Side-chain chemistry of a minibinder for a B12-binding domain

How can a small protein cover greasy side chains while also satisfying the charged groups around them? That is the problem posed by a mostly helical site on a B12-binding domain-containing protein from Actinomycetes. Burying nonpolar surface is favorable, but polar groups that give up water need new partners.

Target sequence: MTPEEILRGLYDETLVGNGPRVLELTHEALGQGMEPQTLLFDALIPSLEEVGARFERGDFFVPEMLVAGRAMAGAMEVLRPLLADTGVETVGTFLMGTVKGDVHDIGKNLVNIML

Starting minibinder, 78 residues: SEIRRKSYKELKEFARELFKENGLLDDFNEIIKALKENPDDYEAKEEKIMEAAEKVEDSETAFLIIIIFVFLIRIALR

Co-folded model of the target and the binder:
Amino acid sequence: MTPEEILRGLYDETLVGNGPRVLELTHEALGQGMEPQTLLFDALIPSLEEVGARFERGDFFVPEMLVAGRAMAGAMEVLRPLLADTGVETVGTFLMGTVKGDVHDIGKNLVNIML
Amino acid sequence: SEIRRKSYKELKEFARELFKENGLLDDFNEIIKALKENPDDYEAKEEKIMEAAEKVEDSETAFLIIIIFVFLIRIALR
């Protein structure tokens, strides 16, 4: 798969809450050398933003939000140690807290990005 | 709008049960109280979410709790 196809797949499969497929695509992306921050900022976070928008419009409900959130959470477990190892200062506030893959630091940055 | 109010109520009830199942009902109530009393205090909301998430041993569950509550807060501020 091309990087563009992988990112599109991550976006679409997270949006529908297909956790197993999200994990397959995450591993595929990393296996071909894609940066973990690219997966996060170009696919996963945009997908959750669309989930939120659909929920606010009444097109999504709690079950849809839950399965998408679970898919994202699963992907974050794979990406967490890799994000901690990168000095991804070009991603603004998020990077300052990801030195050791600490759930607290990465979670805090996710709150800052999405709030 | 009426759709947004219904969505908030549904998400709040789900979040309450999710927190309760993880032993975090008191944390949930504190976050709701903070939203009502200090709606513009981003730092207070962040602190309360992270305090709750830190009590959860399973990191995947912790991320889910964070994500769900971020959505709840975003809707509450509209």
């Amino acid at each position: 798969m091309t990087p563009e196809e992988i990112l599109r797949g991550l976006y679409d499969e997270t949006l529908v809450g297909n956790g197993p497929r999200v994990l397959e695509l995450t591993h595929e992306a990393l296996g071909q050398g894609m940066e973990p921050q690219t997966l996060l900022f170009d696919a996963l976070i945009p997908s959750l933003e669309e989930v939120g928008a659909r929920f606010e419009r009444g097109d999504f409900f709690v079950p849809e939000m839950l399965v998408a959130g679970r898919a994202m959470a699963g992907a974050m477990e794979v990406l967490r140690p890799l994000l901690a190892d990168t000095g991804v200062e070009t991603v603004g506030t998020f990077l300052m807290g990801t030195v050791k893959g600490d759930v607290h630091d990465i979670g805090k940055n996710l709150v800052n990005i999405m709030l | 709008s009426e759709i947004r109010r219904k969505s908030y109520k549904e998400l709040k009830e789900f979040a309450r049960e999710l927190f309760k199942e993880n032993g975090l009902l008191d944390d949930f109530n504190e976050i709701i109280k903070a939203l009502k009393e200090n709606p513009d205090d981003y730092e207070a909301k962040e602190e309360k979410i992270m305090e709750a998430a830190e009590k959860v041993e399973d990191s995947e569950t912790a991320f889910l709790i964070i994500i769900i509550f971020v959505f709840l807060i975003r809707i509450a501020l509209r």

All structures and binding outcomes here are computed, and none has been checked by experiment. Each mutant is made from the best design so far and compared with it.

1. What does A62K, in binder helix 4, do? Result: Predicted affinity is about the same, and alanine stays. Binder A62 only grazes target V103, and lysine finds no lasting partner. The binder shifts on the target, trading some contacts for others with no net benefit.

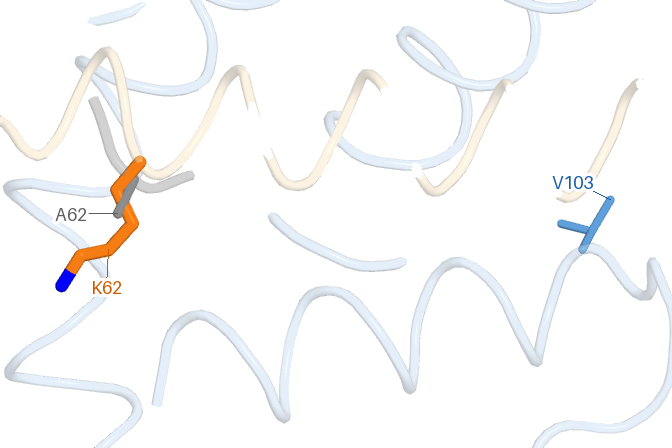
A62K near target V103, with the old side chain gray, the new one orange and the target residue blue. In every panel, a dashed line is a polar contact in that particular model; the description keeps to bonds found in a majority of the models.

2. How does E60H, also in helix 4, fare? Result: The mutant is a poorer predicted binder and is set aside. Binder E60 lies against target A73 and G74. With histidine, the binder cannot be placed reliably, so there are no new contacts to explain the loss.

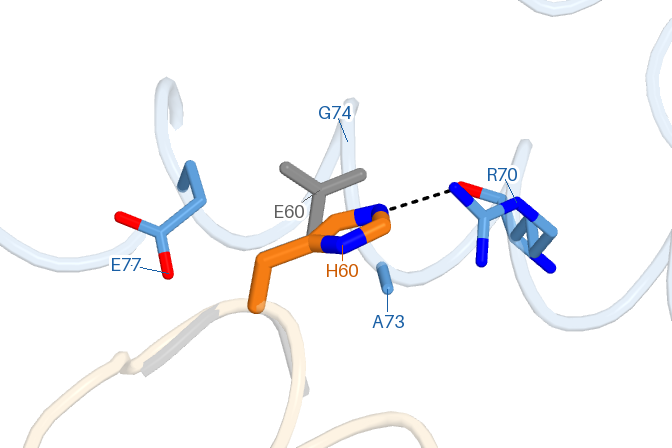
E60H with target R70, A73, G74 and E77.

3. What happens when E46R reverses a charge in binder helix 3? Result: The modelled interface improves, and R46 is carried forward. Arginine keeps the glutamate's contacts with target K108 and V111 and adds a hydrogen bond to target N112. Its reach may help, although contacts also change elsewhere: binder I3 meets target R57, binder E10 meets target V62, and binder E60 moves to target R70.

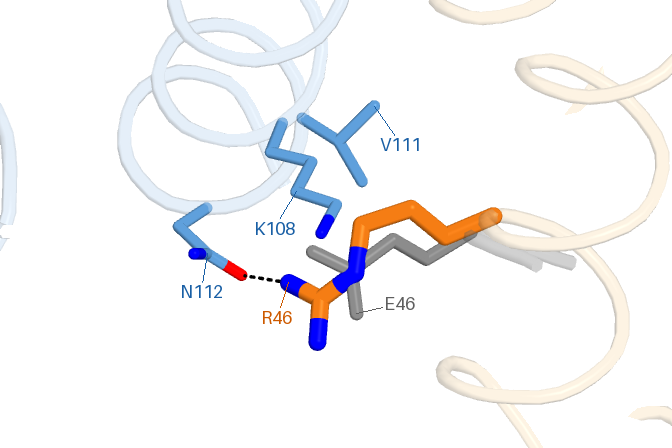
E46R with target K108, V111 and N112.

4. What does a neutral amide, R46Q, do there? Result: Predicted affinity is lower, so arginine stays. Glutamine still touches target K108 and V111, still bonds to N112, and adds a hydrogen bond to the K108 backbone. These local contacts do not explain the decline. The loss of a salt bridge between binder E60 and target R70 may contribute.

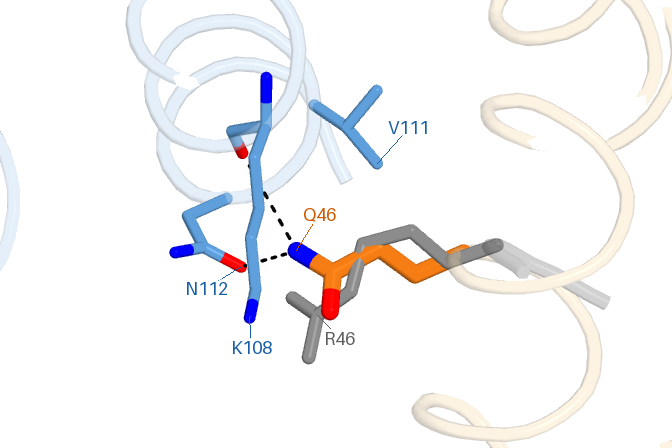
R46Q with target K108, V111 and N112.

5. How does S7V, in binder helix 1, affect binding? Result: It is predicted to impair binding and is dropped. Both side chains rest on target F55, but only serine also forms a hydrogen bond to its backbone. Valine has no polar group to offer, which suggests that this position benefits from a hydrogen-bond donor.

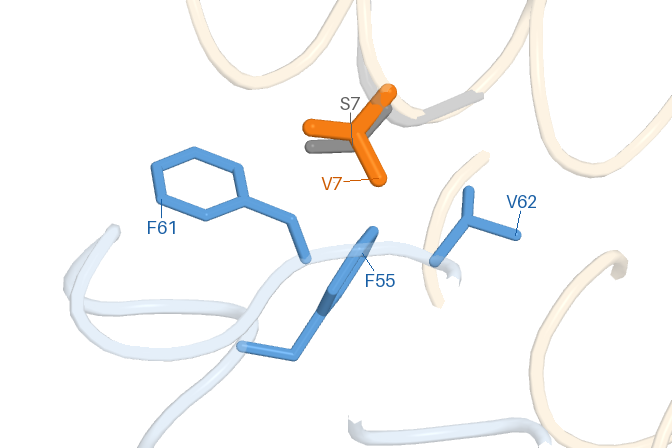
S7V with target F55, F61 and V62, the old binder laid onto the new pose.

6. What follows from F14D, farther along helix 1? Result: The mutant is predicted to bind far worse, and phenylalanine stays. The ring covers target V62 and L66, whereas aspartate reaches only V62. Binder E10 also loses touch with that valine. Replacing nonpolar cover with a charge is probably costly on this greasy patch.

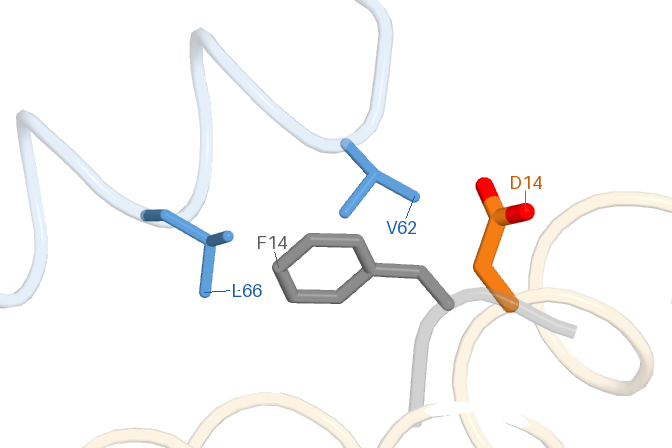
F14D with target V62 and L66.

7. What if R46W puts a large ring in helix 3? Result: The modelled interface deteriorates, and R46 remains. Tryptophan lies against target G107, K108 and V111 but lacks arginine's bond to N112, while binder M50 loses its own contact with target G107. The ring may merely take over surface that a neighbor already covers.

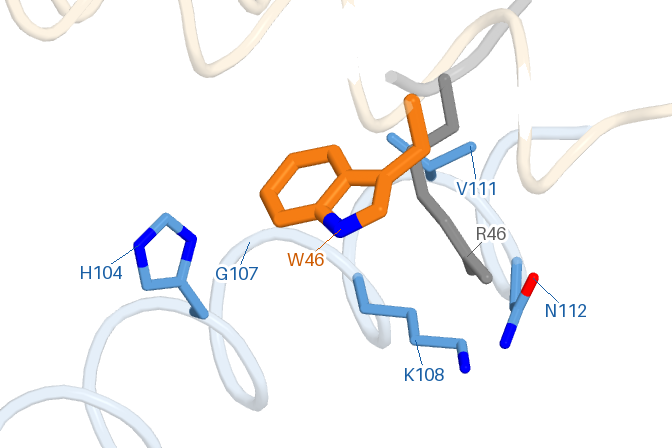
R46W with target H104, G107, K108, V111 and N112.

8. What does the charge reversal R74E do in binder helix 4? Result: Predicted affinity is lower, and the change is discarded. Binder R74 forms a salt bridge with target E49 and a hydrogen bond to the backbone of target M114. With glutamate, the binder shifts, and this residue instead meets target H104, I106 and the D105 backbone. Repulsion from E49 plausibly helps unseat the earlier arrangement.

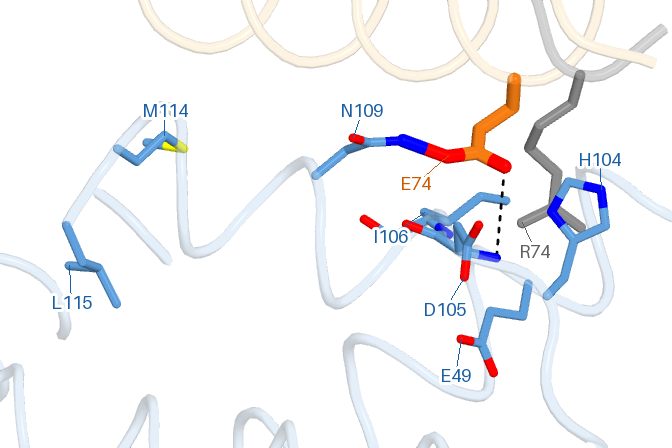
R74E with target E49, H104, D105, I106 and M114.

9. How does adding a hydroxyl, A53S, play out in helix 3? Result: Predicted binding is essentially unchanged, so alanine is retained. Binder A53 just brushes target H104, and serine makes no persistent contact. The hydroxyl appears to find nothing to use.

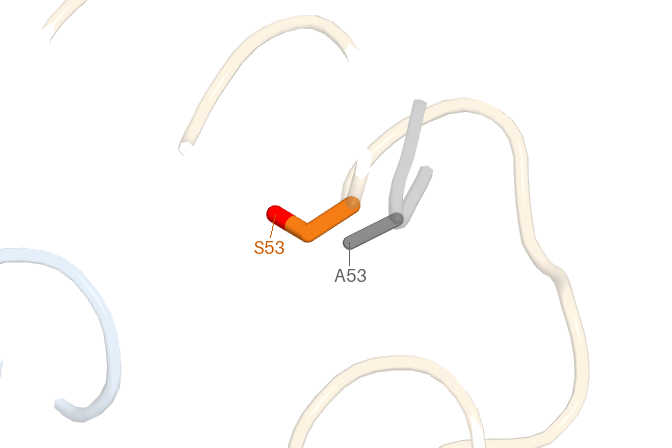
Close-up of A53S on the binder.

10. What comes of shortening a helix 4 side chain with I67V? Result: The mutant is a better predicted binder and becomes the best design so far. Valine contacts target L48, as isoleucine does, while binder R46 gains a hydrogen bond to the backbone of target L115. The smaller side chain may let the helices settle more comfortably against the target.

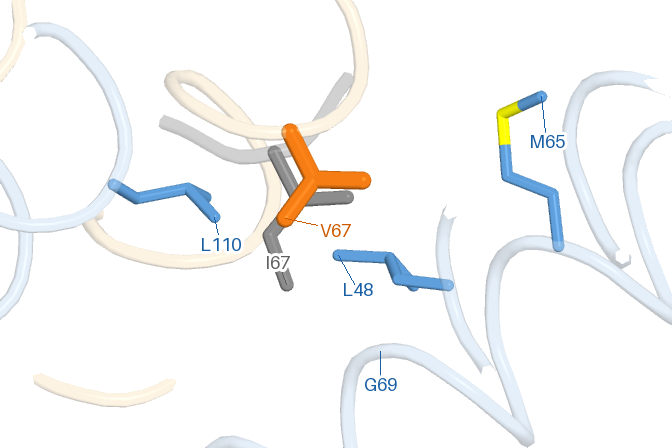
I67V with target L48, M65, G69 and L110.

11. With V67 in place, what does R46E, a return to the starting residue, do? Result: It is predicted to bind worse, and arginine is kept. Binder R46 now touches target V111 and L115 and bonds to the L115 backbone, while glutamate holds no stable contact. A likely reason is that glutamate is shorter and cannot donate that hydrogen bond.

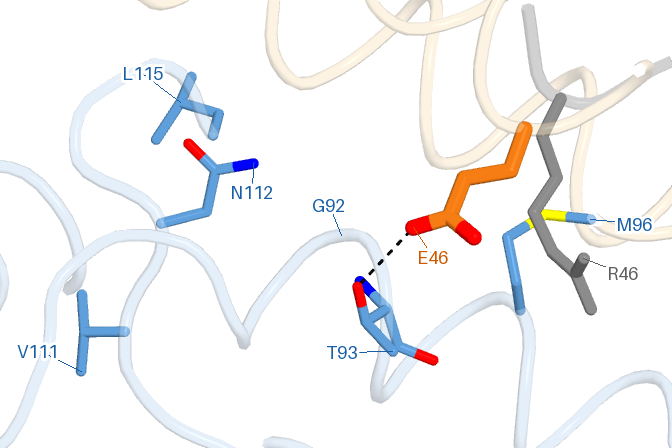
R46E with target residues including V111, N112 and L115.

12. What is the effect of F71L in helix 4? Result: Predicted affinity is far lower, so F71 stays. Its ring nestles among target L48, G52, M65 and M114. The leucine mutant yields no trustworthy bound arrangement. Although also hydrophobic, leucine probably lacks the size or flat shape to fill this pocket.

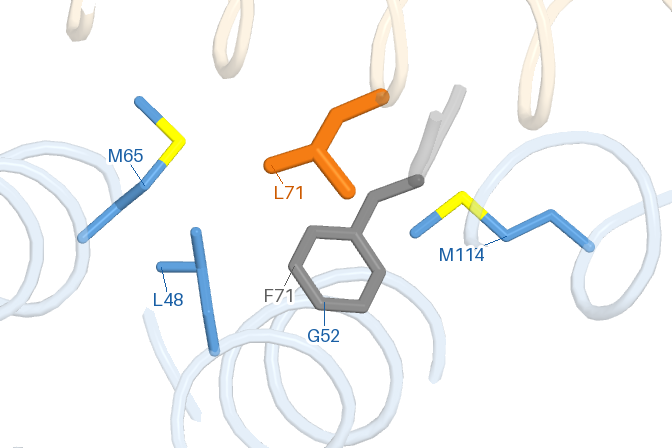
F71L with target L48, G52, M65 and M114.

13. How does the design respond to I66A in helix 4? Result: The change is predicted to improve binding and is adopted. Alanine keeps isoleucine's contact with target G107. Nearby, the backbones of binder A53 and V56 gain hydrogen bonds to target H104, and binder E54 gains a salt bridge with target K108. Less bulk opposite the glycine may let these polar partners approach each other.

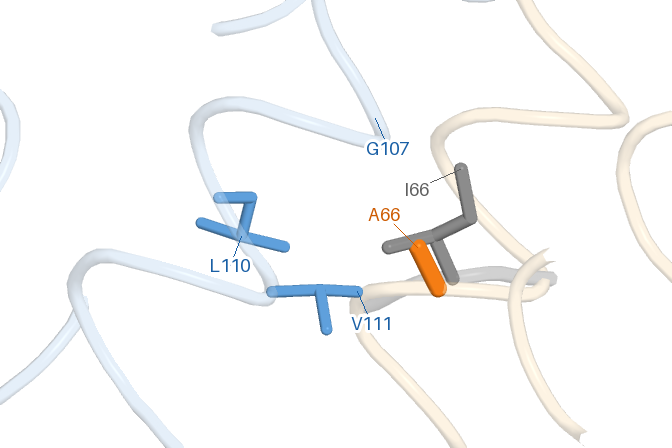
I66A with target G107, L110 and V111.

14. What does E10S do in helix 1? Result: The mutant is a far poorer predicted binder and is not kept. Binder E10 leans on target V62, but with serine the binder's placement is uncertain. That modest contact does not readily account for so large a loss.

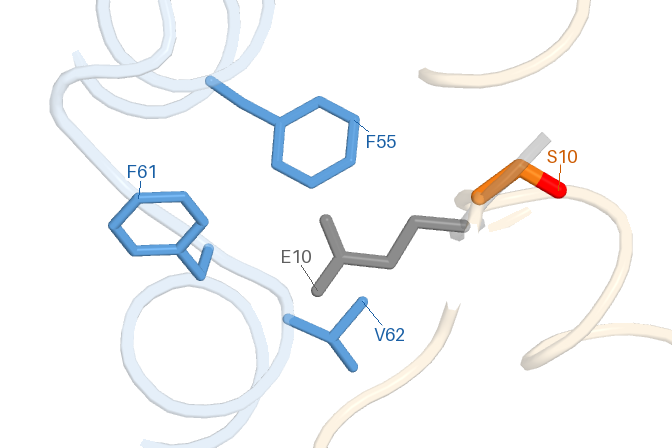
E10S with target F55, F61 and V62, the mutant laid onto the earlier design's pose.

15. What happens with S7K in helix 1? Result: Predicted affinity is higher, and K7 is carried forward. Serine touches target F55 and bonds to its backbone. Lysine stretches across target F55, E56 and G58 and bonds to the backbone of target F60 instead. Together with S7V, this suggests that a donor matters here and that extra reach adds to its value.

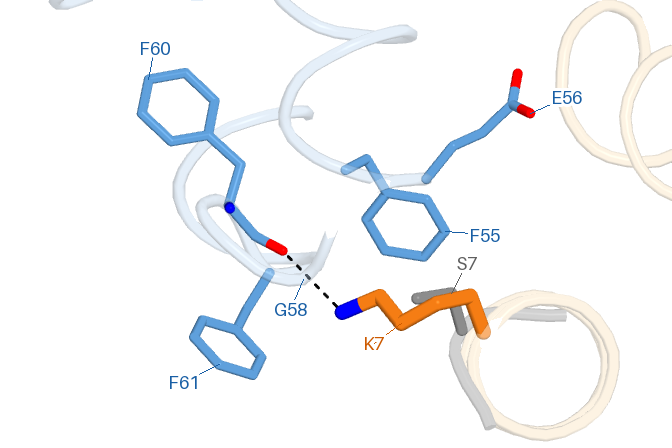
S7K with target F55, E56, G58, F60 and F61.

16. How does R78K, at the binder's C-terminus, compare? Result: The mutant is predicted to bind about equally well, and arginine stays. Both residues form a salt bridge with target E56, and lysine also rests against it. The positive charge seems to matter more than which side chain carries it.

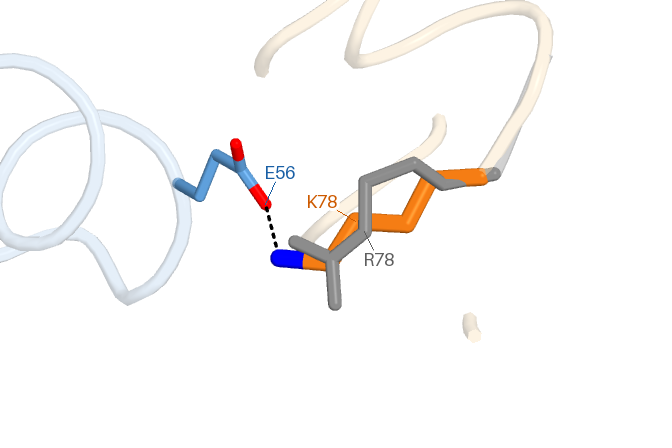
R78K with target E56.

The best design overall combines S7K, E46R, I66A and I67V. It is predicted to bind far better than the starting design, and its interface is modelled with confidence.

Final sequence: SEIRRKKYKELKEFARELFKENGLLDDFNEIIKALKENPDDYEAKREKIMEAAEKVEDSETAFLIAVIFVFLIRIALR

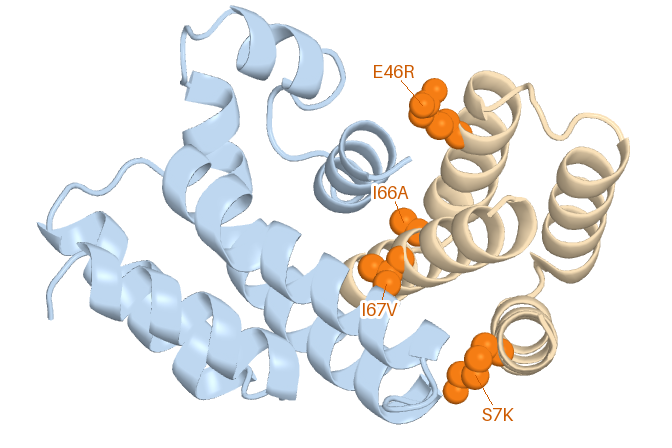
The whole final complex, with the target pale blue, the binder pale orange and the side chains that differ from the start as orange spheres.

What does this target want from a binder? The predictions favor a hydrophobic center with aromatic anchors: binder F71 among target L48, G52, M65 and M114, and binder F14 over target V62 and L66. Binder F63 also covers a broad patch, though no mutant tests it. Smaller nonpolar residues are favored at binder positions 66 and 67, with alanine facing target G107 and valine facing target L48.

Around that center, the predictions favor long, positively charged side chains that can bond to the target's backbone: binder K7 to target F60, binder R46 to target L115, and binder R74 to target M114, with R74 also pairing with target E49. Either arginine or lysine at binder position 78 suits target E56. Glutamate is preferred over serine at binder position 10 and over histidine at 60, for less clear reasons. The modelled outcomes argue against replacing the anchor rings with aspartate at 14 or leucine at 71, against acids at 46 and 74, against glutamine or tryptophan at 46, and against valine at 7.